The target is an acylphosphatase from unclassified Elusimicrobiota, possibly one domain of a longer protein. Its binding site combines a helix, the end of a strand with the adjoining loop, and the C-terminus.

Target sequence: MVESCHIIFKGRVQGVGFRYTVMDIARTYPVKGFVRNLITGDVEVKVEGEKKIIEDFIKSIEKEMKRYIRKSEIDWGEYSGEFSKFEVRF

Starting minibinder, 93 residues: MKKVEEMTIEEKLEIARESIKEELAKLKGPPTDDELSEIAEKAMKRIEKELGPEEAKKFKKSKGGEEMMKFMDRMQEINNEEARKYMKRLEAQ

Predicted starting complex, target first:
Amino acid sequence: MVESCHIIFKGRVQGVGFRYTVMDIARTYPVKGFVRNLITGDVEVKVEGEKKIIEDFIKSIEKEMKRYIRKSEIDWGEYSGEFSKFEVRF
Amino acid sequence: MKKVEEMTIEEKLEIARESIKEELAKLKGPPTDDELSEIAEKAMKRIEKELGPEEAKKFKKSKGGEEMMKFMDRMQEINNEEARKYMKRLEAQ
């Protein structure tokens, strides 16, 4: 079953290649959505796909960027179907 | 338009600044974070529209790359700069 997940990554997450890493990881998972820098200094990810795939996607990001992430705020929600690919946004 | 082959980065940023100024002028008060995000996205679409067909395809393909992310960061700086100028004008009223 496909779901939607909204993640806010907090920490020293901007200016360290975080968005590039997320895009690179997203290429290996059947997920759609976006990653963006927030004006607050956080990084936002919104991702849709199979729940287990999304969980593994998030774990991969956290593993690779562990030293930069202080906290991950994760919120699950209903599948929207609005994304056709995974991309970087403003 | 003199450009035959490719638009420079600075020319793209000039298009972005003009688009951002136009969108800010439509607001009725201080921009929200979502409005600033939308304004930047519209500016990016404006740049894509100004490109020729082949350059637009190349520009789209570069999304997600390091150079595109650096370009987007420069656009965000312009967005913030123009928003500050806009806010000063509102305060002067």

Helix 2 of the binder faces the target's Arg36 and C-terminal Phe90, while helix 4 reaches target Arg19, Tyr20, Met23 and Val88 to Phe90. Each step mutates the template, the best binder so far, and is compared with it. All structures and outcomes here are computed, and none comes from an experiment.

## Step 1: D34A/A40R/E66F

D34A/A40R/E66F is predicted to destabilize the complex severely. In the template, Asp34 grazes target Arg36, Ala40 rests against target Phe90 and Glu66 against target Tyr20. The variant has no reliable placement and is dropped. A long, charged arginine may fit poorly beside the phenyl ring, but the mutations are not separated.

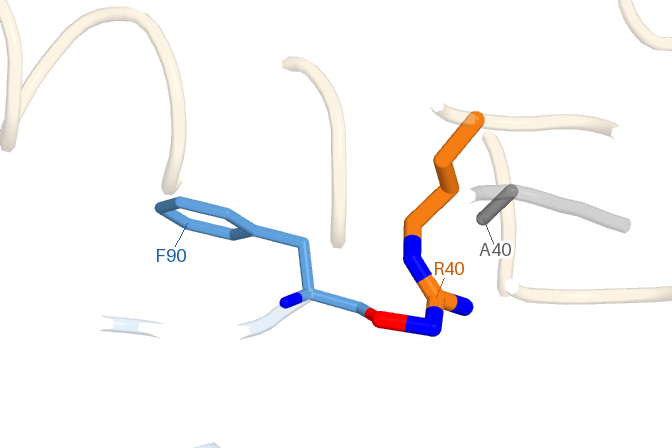
A40R near target Phe90, with the old side chain gray, the new one orange and target residues blue. In every panel, a dashed line is a polar contact in that particular model; a bond that most other predictions lack is treated as absent in the text.

## Step 2: S37M/E41S

With S37M/E41S, predicted binding is greatly reduced. Binder Ser37 hydrogen-bonds to target Arg36, and both it and Glu41 bond to the backbone of target Phe90. Methionine lacks the hydroxyl, and serine has less reach than glutamate, which may explain why no dependable pose emerges. The template stands.

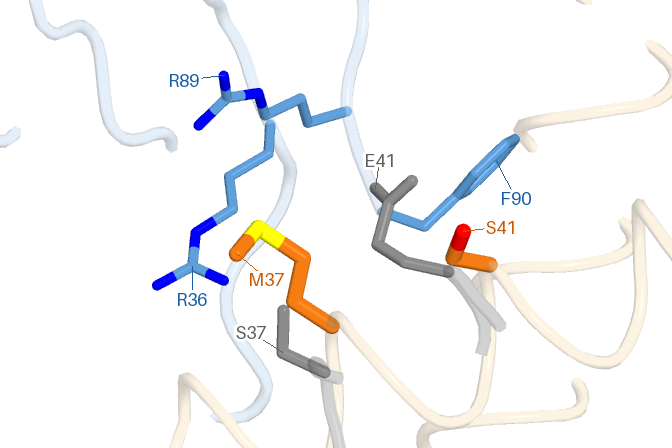
S37M/E41S with target Arg36, Arg89 and Phe90.

## Step 3: D33E/D34E/G65T

D33E/D34E/G65T is predicted to stabilize the complex and becomes the template. In helix 2, Glu33 brushes target Ile39 as the aspartate did, while Glu34 gives up a marginal contact with target Arg36. Thr65, in a loop, comes just within reach of target Tyr20. These small changes do not explain the gain.

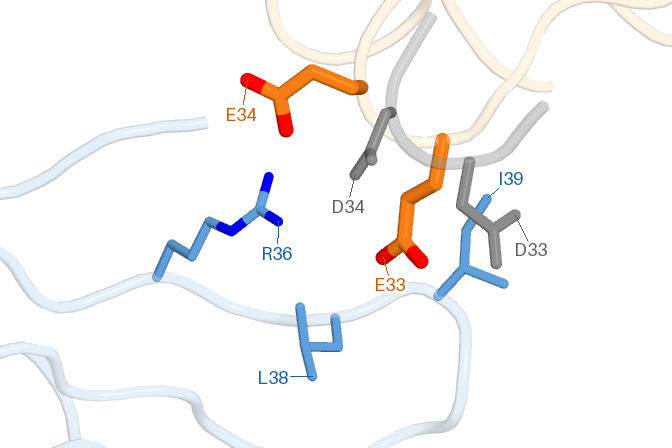
D33E/D34E with target Arg36, Leu38 and Ile39.

## Step 4: N80F

N80F improves predicted binding and is kept. Asn80 in helix 4 only skims target Ile39, whereas Phe80 lies against target Asn37, Leu38 and Ile39, probably covering nonpolar surface that the small amide left exposed.

Helix 2 also engages this stretch: Leu36 meets target Ile39, and Glu33 contacts target Leu38 and hydrogen-bonds to the Ile39 backbone. In exchange, Glu41 loses its bond to target Phe90, and Met69 leaves target Arg19.

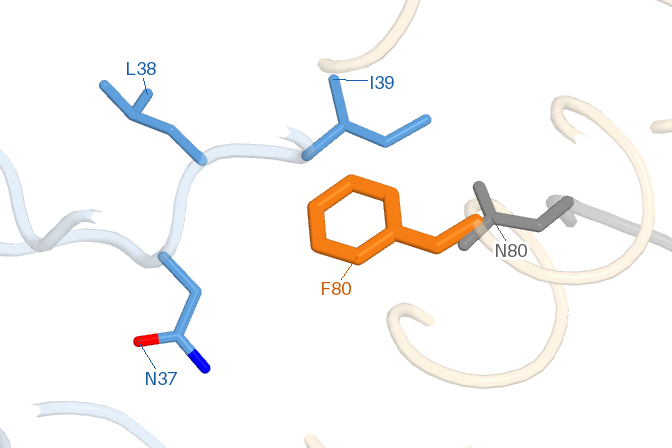
N80F with target Asn37, Leu38 and Ile39.

## Step 5: E33N

Predicted binding is reduced by E33N, which is discarded. Glu33 lies along target Leu38 and Ile39 and bonds to the Ile39 backbone, but Asn33 contacts target Phe90 instead. This suggests a shifted pose, perhaps because the shorter, neutral side chain holds the loop less well.

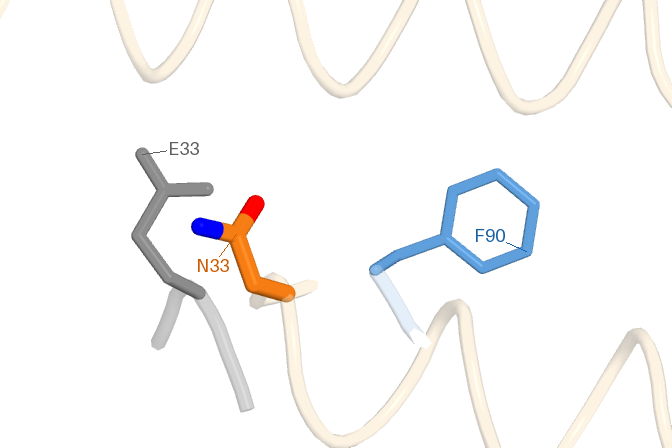
E33N with target Phe90, the old binder overlaid on the new pose.

## Step 6: E34D/Q76M

E34D/Q76M is predicted to destabilize the complex sharply. In this template, Glu34 forms a salt bridge with target Arg36, and Gln76 of helix 4 sits against target Phe90. Aspartate keeps the charge but shortens the reach, and methionine removes a polar amide. Either could account for the uncertain placement, and the pair is rejected.

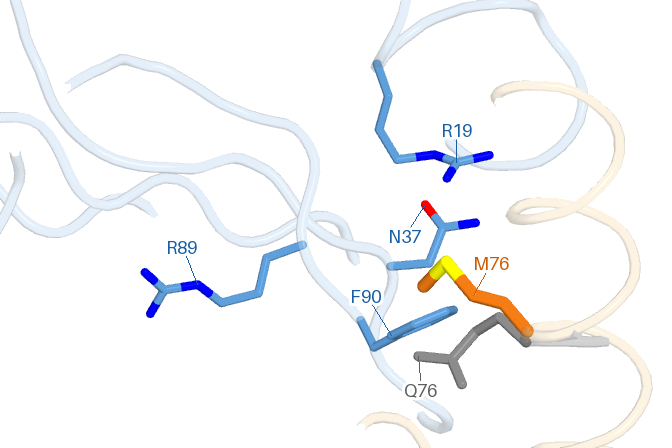
Q76M overlaid on the earlier design's pose, with target Arg19, Asn37, Arg89 and Phe90.

## Step 7: S37T/Q76W

S37T/Q76W greatly reduces predicted binding, so the template stays. Threonine retains the hydroxyl with which Ser37 bonds to target Arg36 and the Phe90 backbone, but adds a methyl branch. Tryptophan puts a large ring where Gln76 meets target Phe90. The model finds no convincing pose, possibly because of crowding at either position.

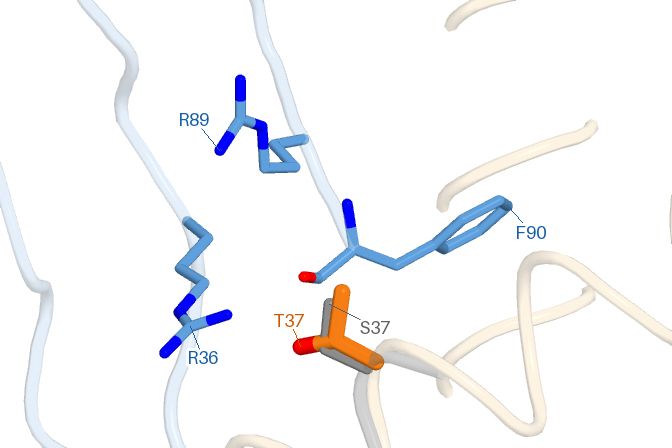
S37T overlaid on the earlier design's pose, with target Arg36, Arg89 and Phe90.

## Step 8: E33N/E41P/D73T

E33N/E41P/D73T is predicted to destabilize the complex and is not kept. Here Asn33 preserves the contact with target Leu38 and the bond to the Ile39 backbone, so asparagine is capable of reaching the loop. Pro41 loses target Phe90 and may distort helix 2.

Asp73 in helix 4 forms a salt bridge with target Arg19 and a hydrogen bond to target Tyr20; neutral Thr73 retains only a hydrogen bond to Arg19. Binder Met44 and Met75 also leave target Phe90 as Met69 arrives. The lost charge pair is one plausible cause among several.

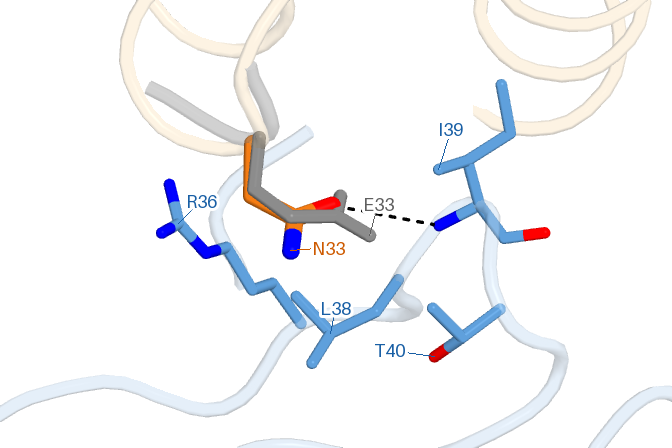
E33N with target Arg36, Leu38, Ile39 and Thr40.

## Step 9: A40M/M69L

Predicted binding is improved with A40M/M69L, the new template. Met40 keeps the alanine's contact with target Phe90 and offers it a longer nonpolar side chain. Position 69 in helix 4 moves from target Tyr20 to the same ring, while binder Glu41, Met44 and Met75 lose touch with it. A closer hydrophobic fit around Phe90 may be responsible, though neither mutation is tested alone.

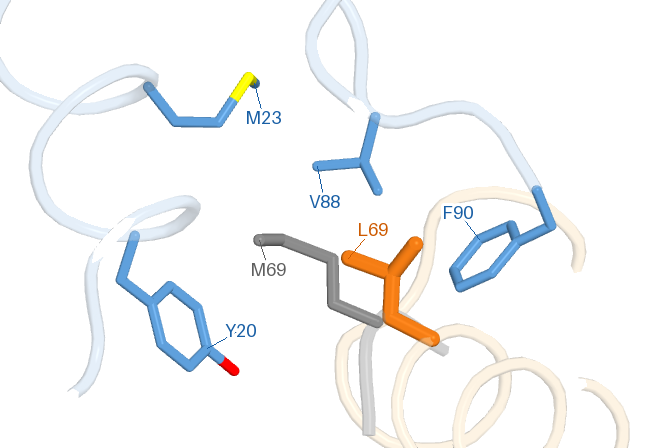
M69L with target Tyr20, Met23, Val88 and Phe90.

## Step 10: E33V

E33V causes a large reduction in predicted binding and is dropped. Valine cannot reproduce the side-chain hydrogen bonding available to Glu33 at the target Ile39 backbone, and the binder no longer docks reliably. Together with step 5, this suggests that the position needs both length and polarity.

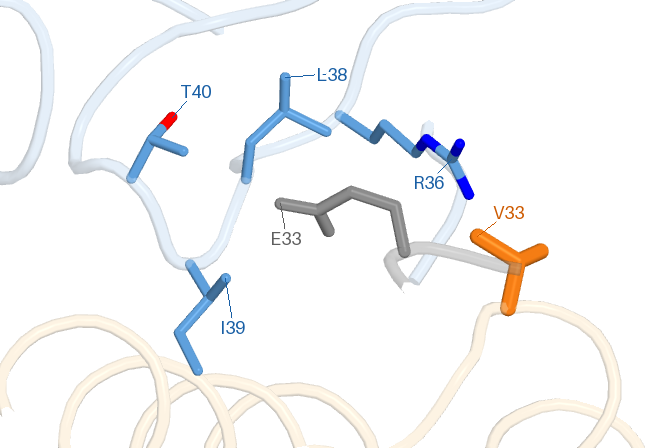
E33V overlaid on the earlier design's pose, with target Arg36, Leu38, Ile39 and Thr40.

## Step 11: L36K/F80H/R84M

L36K/F80H/R84M is predicted to destabilize the complex strongly and is rejected. All three template residues contact target Ile39, and Arg84 also hydrogen-bonds to its backbone. Lysine and histidine make the hydrophobic cover more polar, while methionine removes the side-chain donor. No trustworthy pose remains to show which matters most.

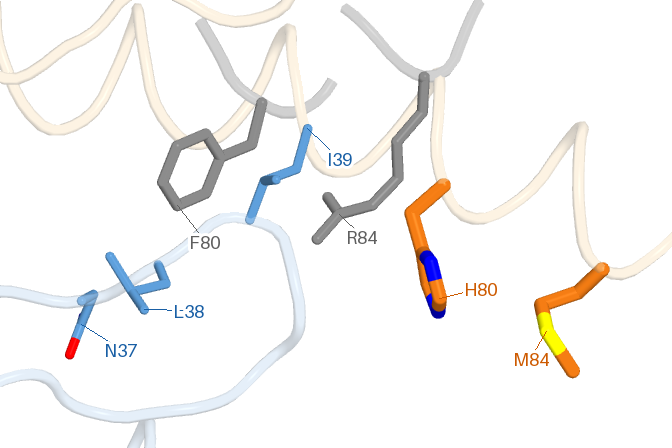
F80H/R84M overlaid on the earlier design's pose, with target Asn37, Leu38 and Ile39.

## Step 12: R84L

With R84L alone, predicted binding is again greatly reduced, and the template is retained. Leucine could offer nonpolar contact to target Ile39, but lacks the reach and the guanidinium group with which Arg84 in helix 4 bonds to its backbone. The loss of a defined pose suggests that this bond helps position the binder.

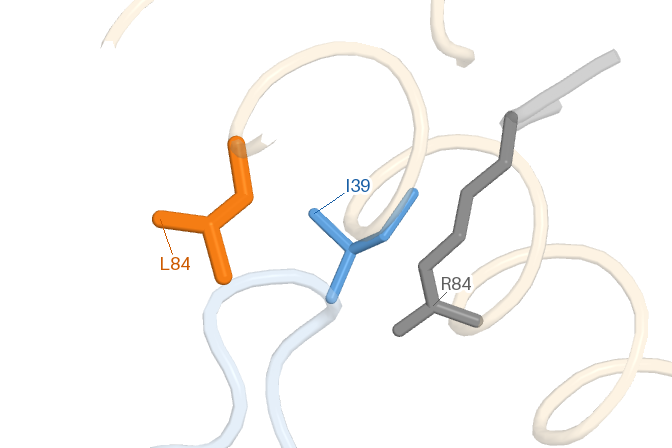
R84L overlaid on the earlier design's pose, with target Ile39.

## Step 13: Q76V

Q76V is predicted to destabilize the complex markedly and is discarded. Gln76 adjoins target Phe90, and the short, branched valine leaves the placement unresolved. Methionine, tryptophan and valine differ widely in size, yet all appear in much poorer variants, hinting that the glutamine amide matters.

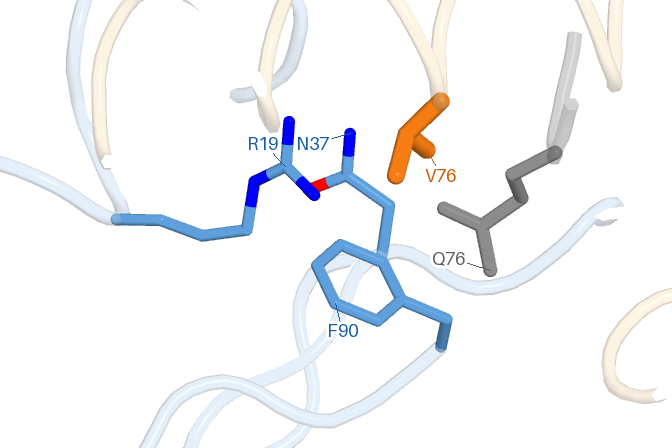
Q76V with target Arg19, Asn37 and Phe90.

## Step 14: E66I

Predicted binding is greatly reduced by E66I, so glutamate stays. Glu66 in helix 4 no longer has a persistent contact with the target in this template, yet the variant cannot be placed with confidence. The contacts do not explain this result.

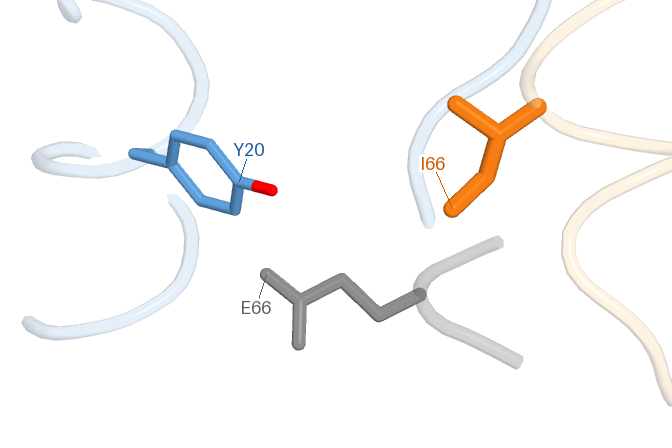
E66I overlaid on the earlier design's pose, with target Tyr20.

## Step 15: M72W/A83W

M72W/A83W is predicted to destabilize the complex severely and is not carried forward. In helix 4, Met72 lies against target Phe90 and Ala83 just reaches target Ile39. A rigid indole at either position may hold the helix away from the target, which would fit the absence of a reliable pose.

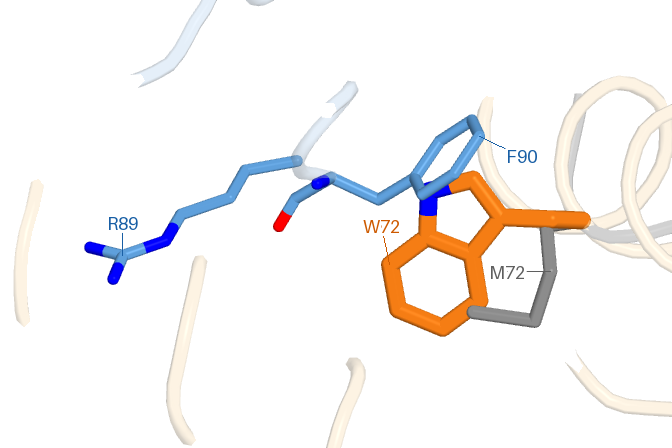
M72W overlaid on the earlier design's pose, with target Arg89 and Phe90.

## Step 16: E34D/K70R

E34D/K70R is predicted to stabilize the complex and becomes the template. Glu34 has no lasting target contact by this stage, whereas Asp34, the starting residue, forms a salt bridge with target Arg36. Binder Ser37 regains its hydrogen bond to that arginine, and Leu69 adds target Tyr20. Neither lysine nor arginine at position 70 engages the target consistently.

The salt bridge is the likelier source of the gain, although it is not isolated. The result also casts suspicion on Q76M in step 6, allowing for the different template.

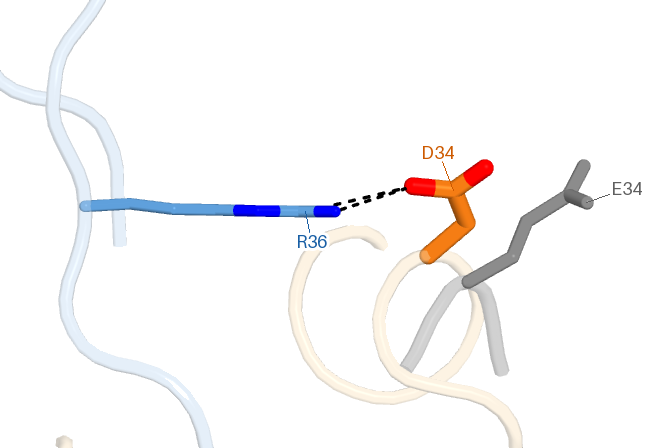
E34D with target Arg36.

## Step 17: M72D/D73I/M87W

M72D/D73I/M87W greatly reduces predicted binding and is rejected. Asp72 brings a charge to the hydrophobic contact with target Phe90, and Ile73 can form neither the salt bridge to target Arg19 nor the hydrogen bond to Tyr20. Trp87 adds bulk where methionine grazes target Ile39. Any of these could explain the ill-defined pose.

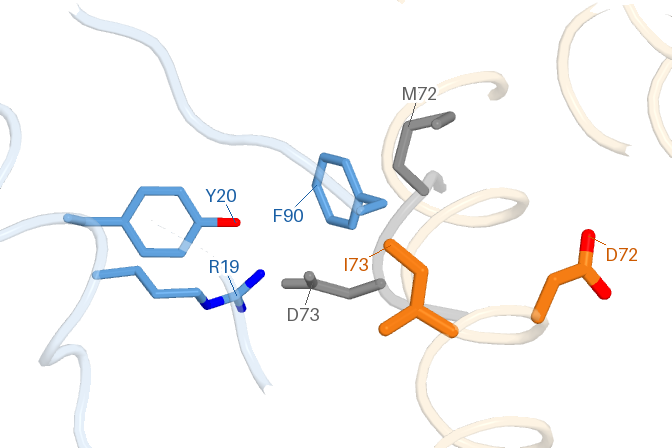
M72D/D73I overlaid on the earlier design's pose, with target Arg19, Tyr20 and Phe90.

## The final design and what the target favors

The best design is the template from step 16, which differs from the start by D33E/G65T/N80F/A40M/M69L/K70R. Its predicted binding is greatly improved, and its interface is modelled with confidence.

Final sequence: MKKVEEMTIEEKLEIARESIKEELAKLKGPPTEDELSEIMEKAMKRIEKELGPEEAKKFKKSKGTEEMLRFMDRMQEINFEEARKYMKRLEAQ

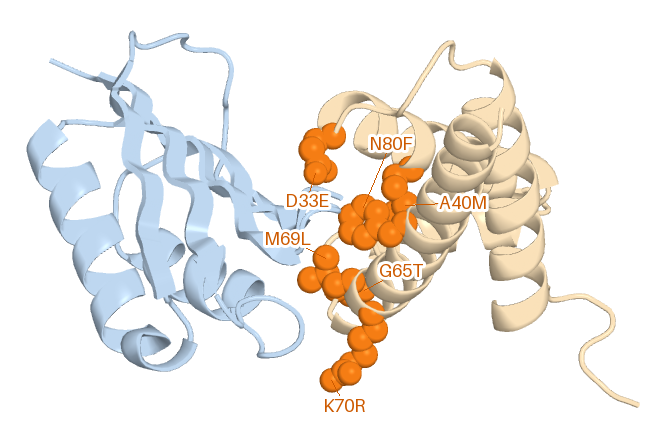
The final complex, with the target pale blue, the binder pale orange and side chains that differ from the start as orange spheres.

The predictions favor two hydrophobic patches edged with hydrogen bonds. Around target Phe90, they favor aliphatic side chains at binder Met40, Leu69 and Met72, with Ser37 and Gln76 bonding to the backbone. At target Asn37 to Ile39, they favor aromatic Phe80 beside Leu36, with long, polar Glu33 and Arg84 bonding to the Ile39 backbone. Acidic residues suit the flanking arginines: binder Asp34 pairs with target Arg36, and Asp73 pairs with target Arg19 while also bonding to Tyr20.

The clearest changes to avoid are nonpolar replacements of binder Glu33, Gln76 and Arg84, and, for unexplained reasons, of Glu66. Evidence from combined mutations also argues, less firmly, against charges in the hydrophobic patches, tryptophans at the interface, replacing Ser37 and neutralizing Asp73.